# Editing a nanobody against a HicB-like antitoxin

The target is a HicB-like antitoxin domain protein from Cyanophyceae: MNCQYSILIQWSNEDQKYIVSLPEFGPYAHTHGNSYEEALKNGQEVLELLIEDYQARNKPLPKPSNLKVTVEV

The starting binder is a 125-residue nanobody: QVQLVESGGGLVQAGGSLRLACIASGRTSLLAAMAWFRQAPGKEREFVAAIVLSDGNTYYGESVKGRFTISRDNAKNTVYLQMNRLKPEDTAVYFCAAALSDRGYVPILDAYFFWGQGTQVTVSS

Structure prediction before any mutation:
Amino acid sequence: MNCQYSILIQWSNEDQKYIVSLPEFGPYAHTHGNSYEEALKNGQEVLELLIEDYQARNKPLPKPSNLKVTVEV
Amino acid sequence: QVQLVESGGGLVQAGGSLRLACIASGRTSLLAAMAWFRQAPGKEREFVAAIVLSDGNTYYGESVKGRFTISRDNAKNTVYLQMNRLKPEDTAVYFCAAALSDRGYVPILDAYFFWGQGTQVTVSS
């Protein structure tokens, strides 16, 4: 399955690590890493796992988000 | 893939005990918490107990606190639910579940992405 989902990587001062969010999969789809590279790798692995799980349970996958145009400020 | 397989359910007299087990297999290194939920006929799934895999902290629903104990065996990727002083109202299908995050969502049903098929526990009077 081709991956067109968002991966958001944000530094957390509280955790002293990068927190990874997968927003199309809701507020509880997270992982983390100690570097950008580790965080991205872990995020991609979680995406694969979630897609495999949804497909195994015949659960419809969420639609990927489109890029939004930034409103000029 | 993550697979969760429950065992240990059955028929037991009120006041008795049962021990449920949940074996996790596959890409289990991504999991942050494991939990038990239960569903009685005609009711919503109810949180029973959870354990955070990184630190071993445990959480219990009010109806089972003091009677049930969740634990784990790191060597076998297995989580147990020891159920003591069972009551007829404990009768339900018990589901093992796993979450990707332990960030304060432990008792919330929607935080659990991976589920077992369930094991029936029946407590007779």

The site centers on a target helix, where greasy V46, L49 and L50 sit among acidic E45, E48 and D53. Nearby are H30 on a strand and D15, Y28 and A29 in loops. The nanobody meets this surface mainly through its CDR1 and CDR3 loops.

Nothing here is measured in a lab: the structures and the effects of the edits are all computed. Numbering is sequential along each chain, with no antibody scheme. Every edit is in the binder, and each mutant is compared with the parent, the best design so far.

## 1. Y105W and F113W

In CDR3, Y105 touches the target's Y28, and F113 rests against its Y28, A29 and L50. Basically, swapping both for tryptophan pushes predicted binding downward. The mutant can't be placed reliably, so its contacts are unknown. The larger rings may crowd Y28.

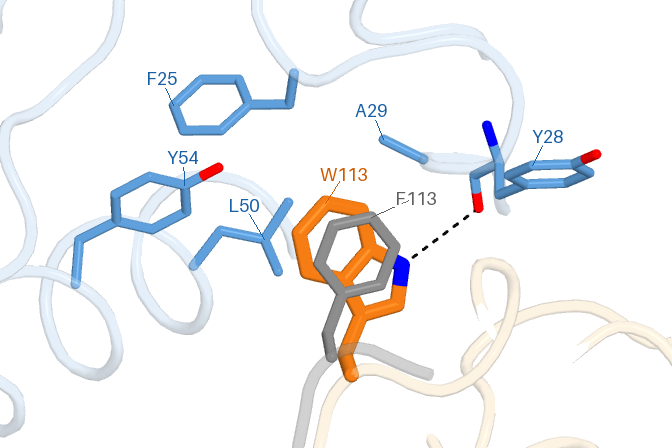
F113W near target Y28, A29 and L50, with the old side chain gray, the new one orange and target residues blue. Only one of the repeated predictions is pictured each time, with dashes for its possible hydrogen bonds; some don't hold up in repeat predictions, and the text doesn't count them.

## 2. Y105F and F113V

The same two neighbors of target Y28 now shrink, one losing its hydroxyl and the other its ring. One would expect this mutant to bind more weakly than the parent. Its placement is uncertain too, though valine plausibly covers too little surface.

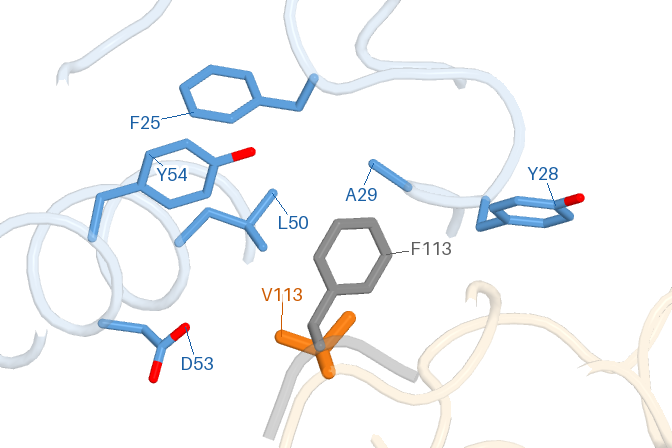
F113V near target Y28, A29 and L50.

## 3. R27H and L100N

CDR1's R27 touches target E45 and forms a salt bridge with E48, while CDR3's L100 lies against target V46 and L50. Predicted binding strength seems far lower than the parent's. No dependable model emerges. Histidine is mostly uncharged and asparagine is polar, so either could mismatch its surroundings.

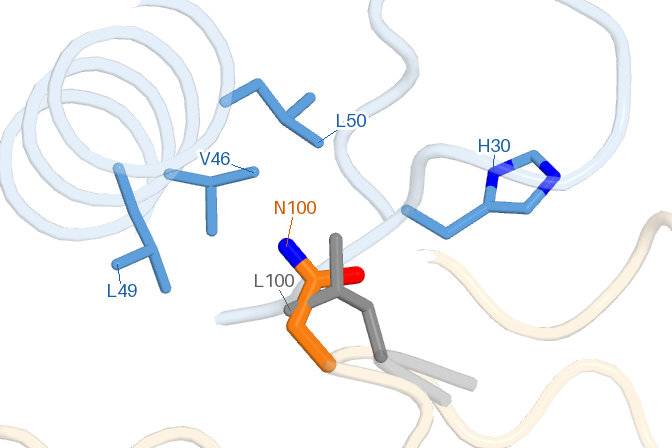
L100N, overlaid on the parent's pose, near target V46 and L50.

## 4. F113I and F114Y

Beside F113 and its hydrophobic patch, F114 contacts target L49 and D53. Basically, these edits push predicted binding sharply downward. The arrangement is unresolved, and either the lost ring or the added hydroxyl could be responsible.

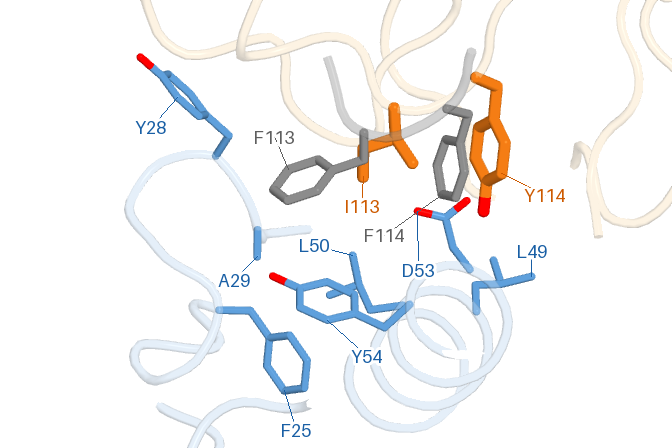
F113I and F114Y near target Y28, L49, L50 and D53.

## 5. L30Y

CDR1's L30 leans on target E45, V46 and L49. One would expect the tyrosine mutant to bind more tightly, and it becomes the parent. Y30 keeps those contacts, reaches target N42, and hydrogen-bonds to N42 and E45. A ring with a polar tip seems to suit this border between greasy and polar surface.

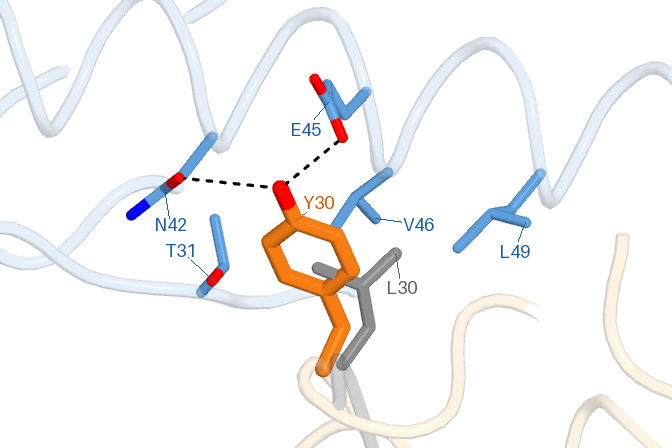
L30Y near target N42, E45, V46 and L49.

## 6. L100V and F113Y

L100 spans target V46 and L50. F113 covers its usual patch, and its backbone now hydrogen-bonds to target R57. Predicted binding for this mutant seems weaker than the parent's.

Y113 keeps the patch and hydrogen-bonds to the target's F25 backbone, but the R57 bond goes. V100 no longer reaches L50, and binder Y30 loses its bond to N42. These losses probably outweigh the gain.

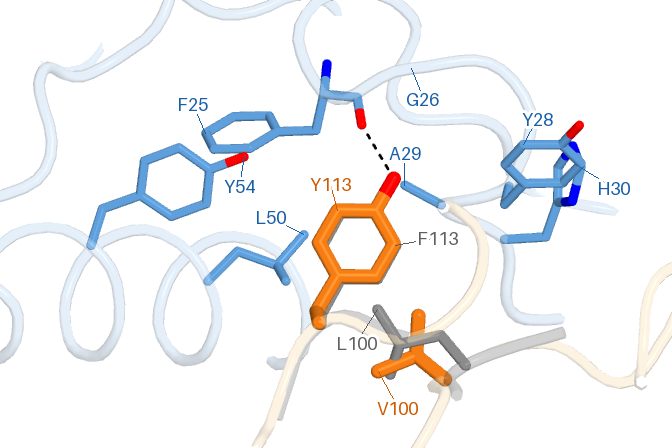
F113Y and L100V near target F25, Y28, A29 and L50.

## 7. A111F

CDR3's small A111 touches target Y28. Basically, phenylalanine here leaves predicted binding about where it was, so the parent stays. F111 also meets Y28, so the ring apparently fits without finding another partner.

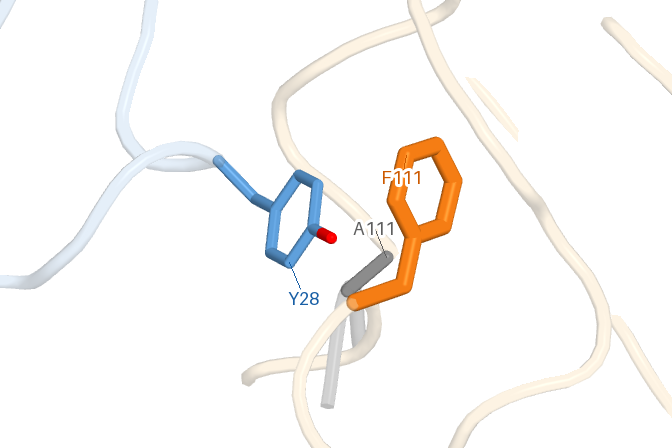
A111F beside target Y28.

## 8. D110P and F114L

CDR3's D110 sits against target Y28, and F114 against L49 and D53. One would expect this mutant to bind much more weakly than the parent. Its position is unclear. Proline might distort the loop, or leucine might poorly replace the flat ring.

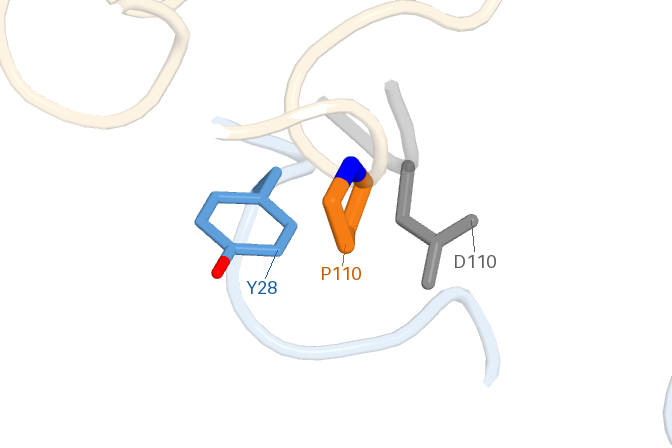
D110P, overlaid on the parent's pose, beside target Y28.

## 9. L100P and F113W

Both original residues touch target L50, with L100 also covering V46 and F113 covering Y28 and A29. Predicted binding strength seems far below the parent's. There are no trustworthy contacts to read, but a constrained backbone and an oversized ring are both suspects.

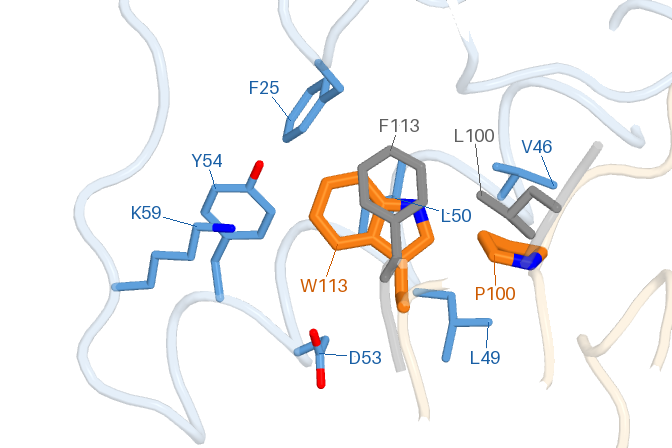
F113W and L100P near target V46, L50 and Y54.

## 10. R27K and S101T

In this parent, R27 bridges to target E48 and touches L49, while CDR3's S101 meets target H30. Basically, the pair pushes predicted binding upward, and both edits carry forward.

K27 gives up the salt bridge and only grazes L49, so that bridge looks dispensable. T101 keeps H30 and adds Y28. Its extra methyl may help, though neither edit is tried alone.

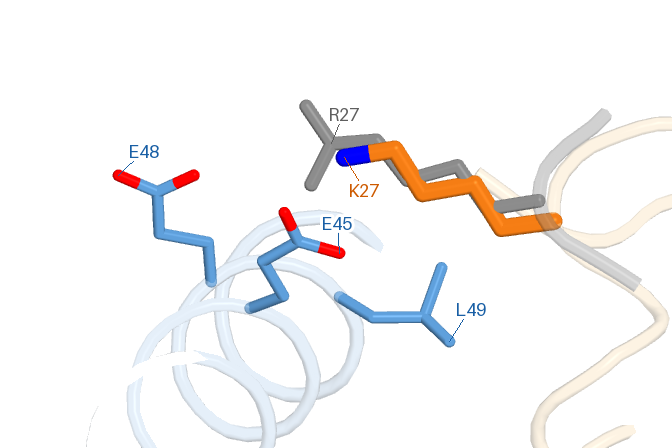
R27K near target E45, E48 and L49.

## 11. D110R

This edit reverses the charge of D110, which touches target Y28. One would expect far weaker binding than the parent's. The mutant has no reliable placement. Arginine may be too bulky or may upset CDR3's shape, but the contacts don't say.

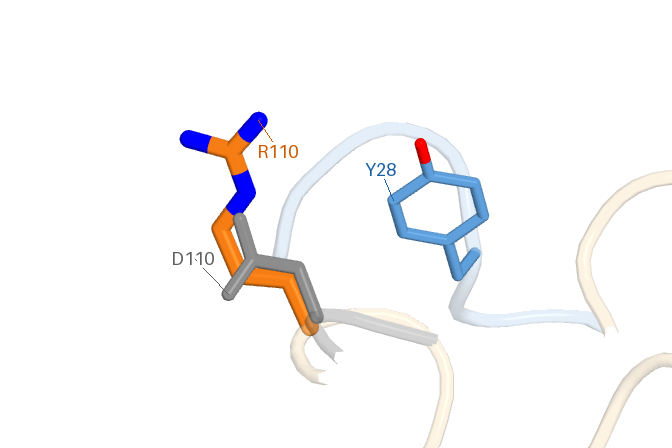
D110R, overlaid on the parent's pose, beside target Y28.

## 12. L100I and F114L

L100 still spans target V46 and L50, while F114 now touches just D53. Predicted binding seems much weaker with these edits. The complex is unresolved, but since both swaps stay hydrophobic, shape may matter at one or both positions.

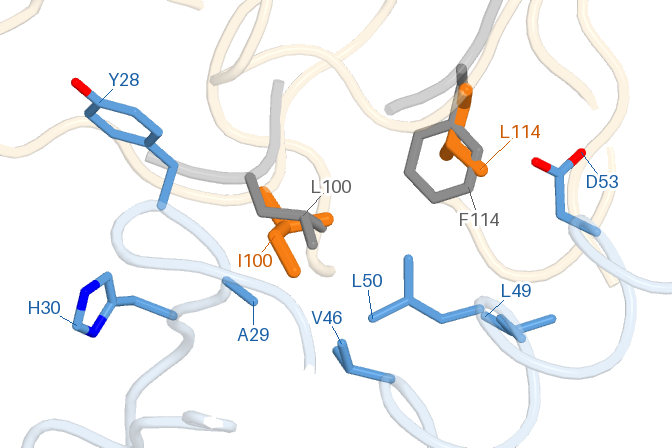
L100I and F114L near target V46, L49, L50 and D53.

## 13. Y30L and V52I

Y30 hydrogen-bonds to target N42 and E45 and touches V46. CDR2's V52 has no consistent target contact. Basically, this pair pushes predicted binding steeply downward.

L30 still lies along the helix but makes no hydrogen bonds, and I52 stays clear of the target. Given mutant 5, losing tyrosine is the likelier cause.

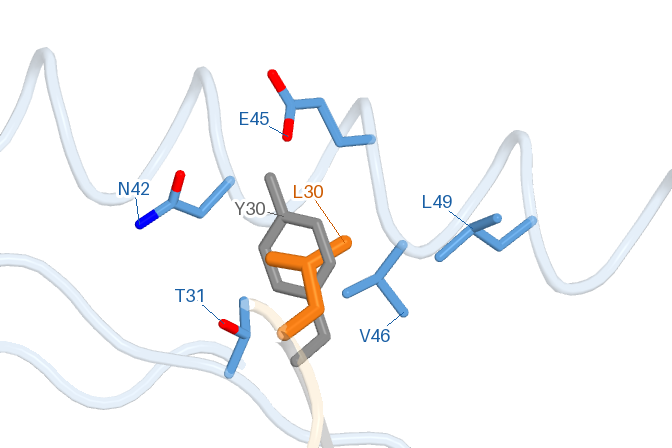
Y30L near target N42, E45, V46 and L49.

## 14. L100M and F114V

Flexible methionine replaces the leucine on target V46 and L50, and small valine replaces the ring by D53. One would expect this mutant to bind far less tightly than the parent. With its placement in doubt, poorer packing is only a guess.

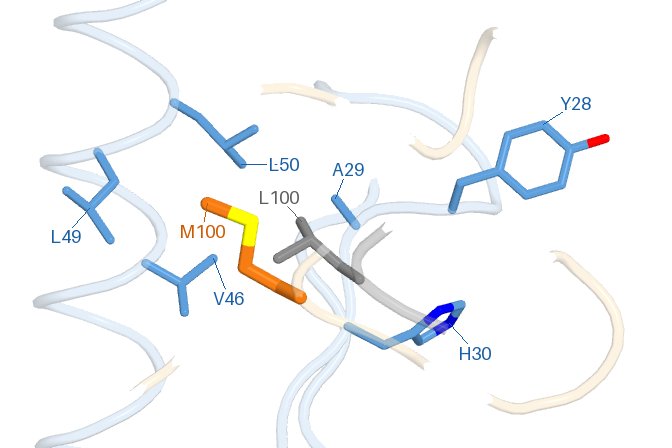
L100M near target V46, L49 and L50.

## 15. F114R

F114 lies against target D53, and this edit puts a positive charge there. Predicted binding strength seems far lower than the parent's. No credible arrangement appears. As this edit stands alone, it suggests that the phenyl ring offers something, perhaps packing or loop support, that an opposite charge can't replace.

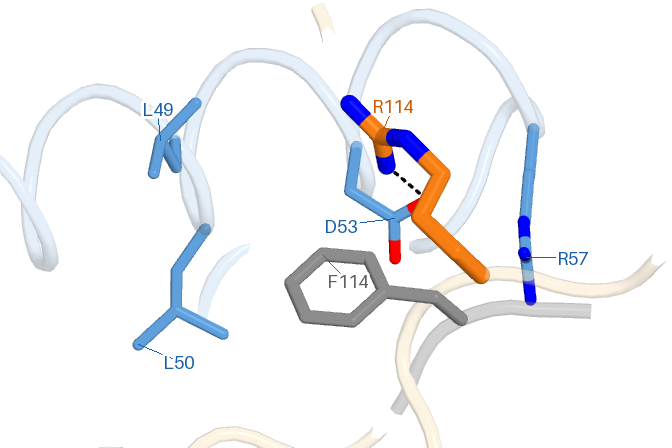
F114R near target L49, D53 and R57.

## 16. Y105D and A111F

Y105 and A111 both touch target Y28. Basically, these edits push predicted binding upward, giving a new parent.

F111 rests on Y28, D105 hardly reaches it, and binder D110 loses contact with it. Binder R103, already paired with target D15 in the starting design, gains a salt bridge to E14. A111F alone made little difference in an earlier parent, so Y105D or the combination may be repositioning the loop.

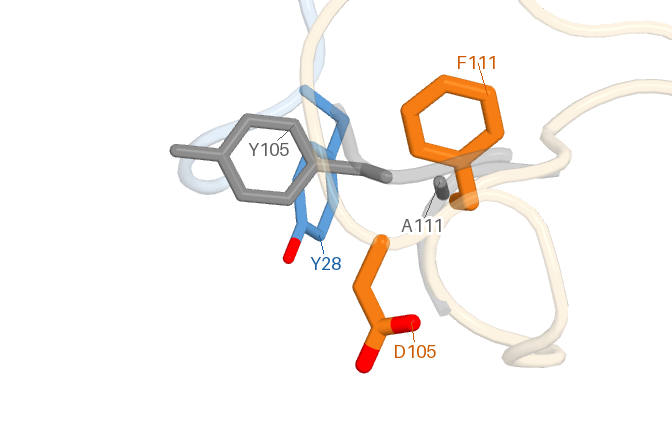
A111F and Y105D around target Y28.

## 17. F111I and F113V

Both rings touch target Y28, and F113 also covers A29 and L50. One would expect this mutant to bind much more weakly than the parent.

I111 keeps Y28, but V113 holds only L50. Nearby contacts reshuffle: binder L100 trades L50 for A29, T101 leaves H30, and D110 replaces I108 against Y28. The smaller side chains probably leave gaps that the loop shifts to fill.

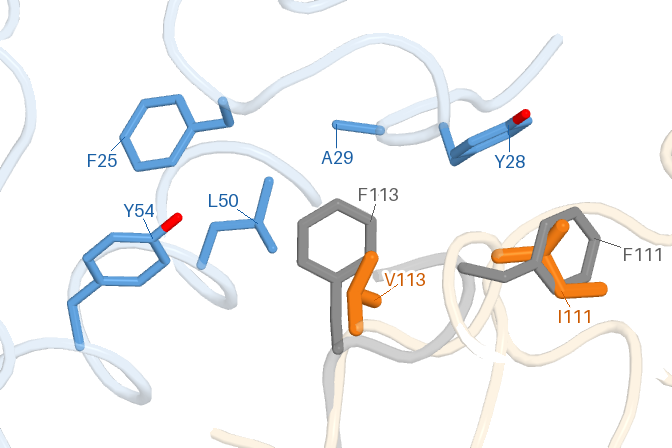
F113V and F111I near target Y28, A29 and L50.

## 18. Y30L and F111A

These edits restore the starting residues where Y30 hydrogen-bonds to target N42 and E45 and F111 meets Y28. Predicted binding seems far weaker than the parent's.

L30 touches only E45 and V46, without hydrogen bonds, while A111 and binder D110 contact Y28. The result fits tyrosine's earlier benefit, though losing F111 may contribute.

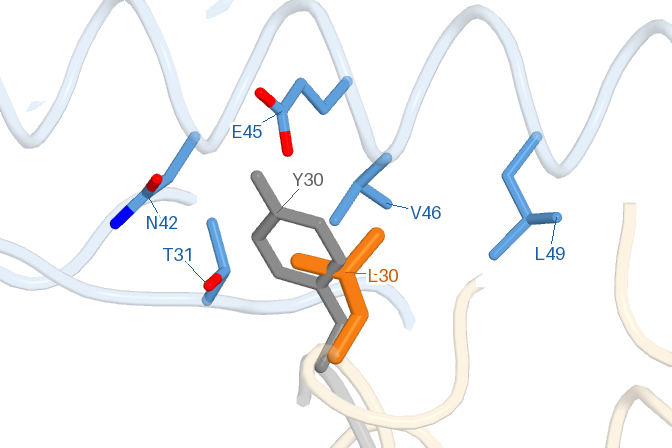
Y30L near target N42, E45, V46 and L49.

## What this target wants

The best design is mutant 16, carrying R27K, L30Y, S101T, Y105D and A111F: QVQLVESGGGLVQAGGSLRLACIASGKTSYLAAMAWFRQAPGKEREFVAAIVLSDGNTYYGESVKGRFTISRDNAKNTVYLQMNRLKPEDTAVYFCAAALTDRGDVPILDFYFFWGQGTQVTVSS

It is predicted to bind far better than the start, though the modelled interface is only moderately confident.

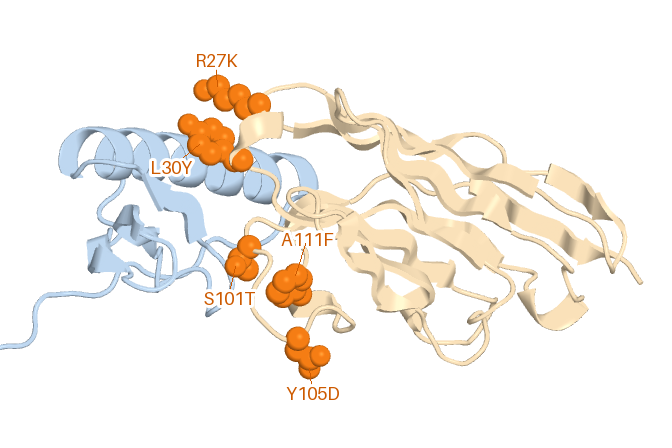
The final complex, with the target pale blue, the binder pale orange and the changed side chains as orange spheres.

The predictions favor a hydrophobic center with polar contacts at its edges. The clearest case is tyrosine at binder position 30, lying on the target helix and hydrogen-bonding to N42 and E45. In CDR3, they favor keeping L100 against target V46 and L50, F113 across Y28, A29 and L50, and F114 by D53. Every mutant altering those positions scores worse, although only F114R is tried alone.

Around that center, binder T101, I108 and F111 gather at target Y28, and R103 pairs with target E14 and D15. K27, T101, D105 and F111 are favored as parts of paired edits.

The predictions argue against going back to leucine at binder position 30, reshaping the central hydrophobic side chains, and placing arginine at 110 or 114, however inviting the target's acidic surface looks.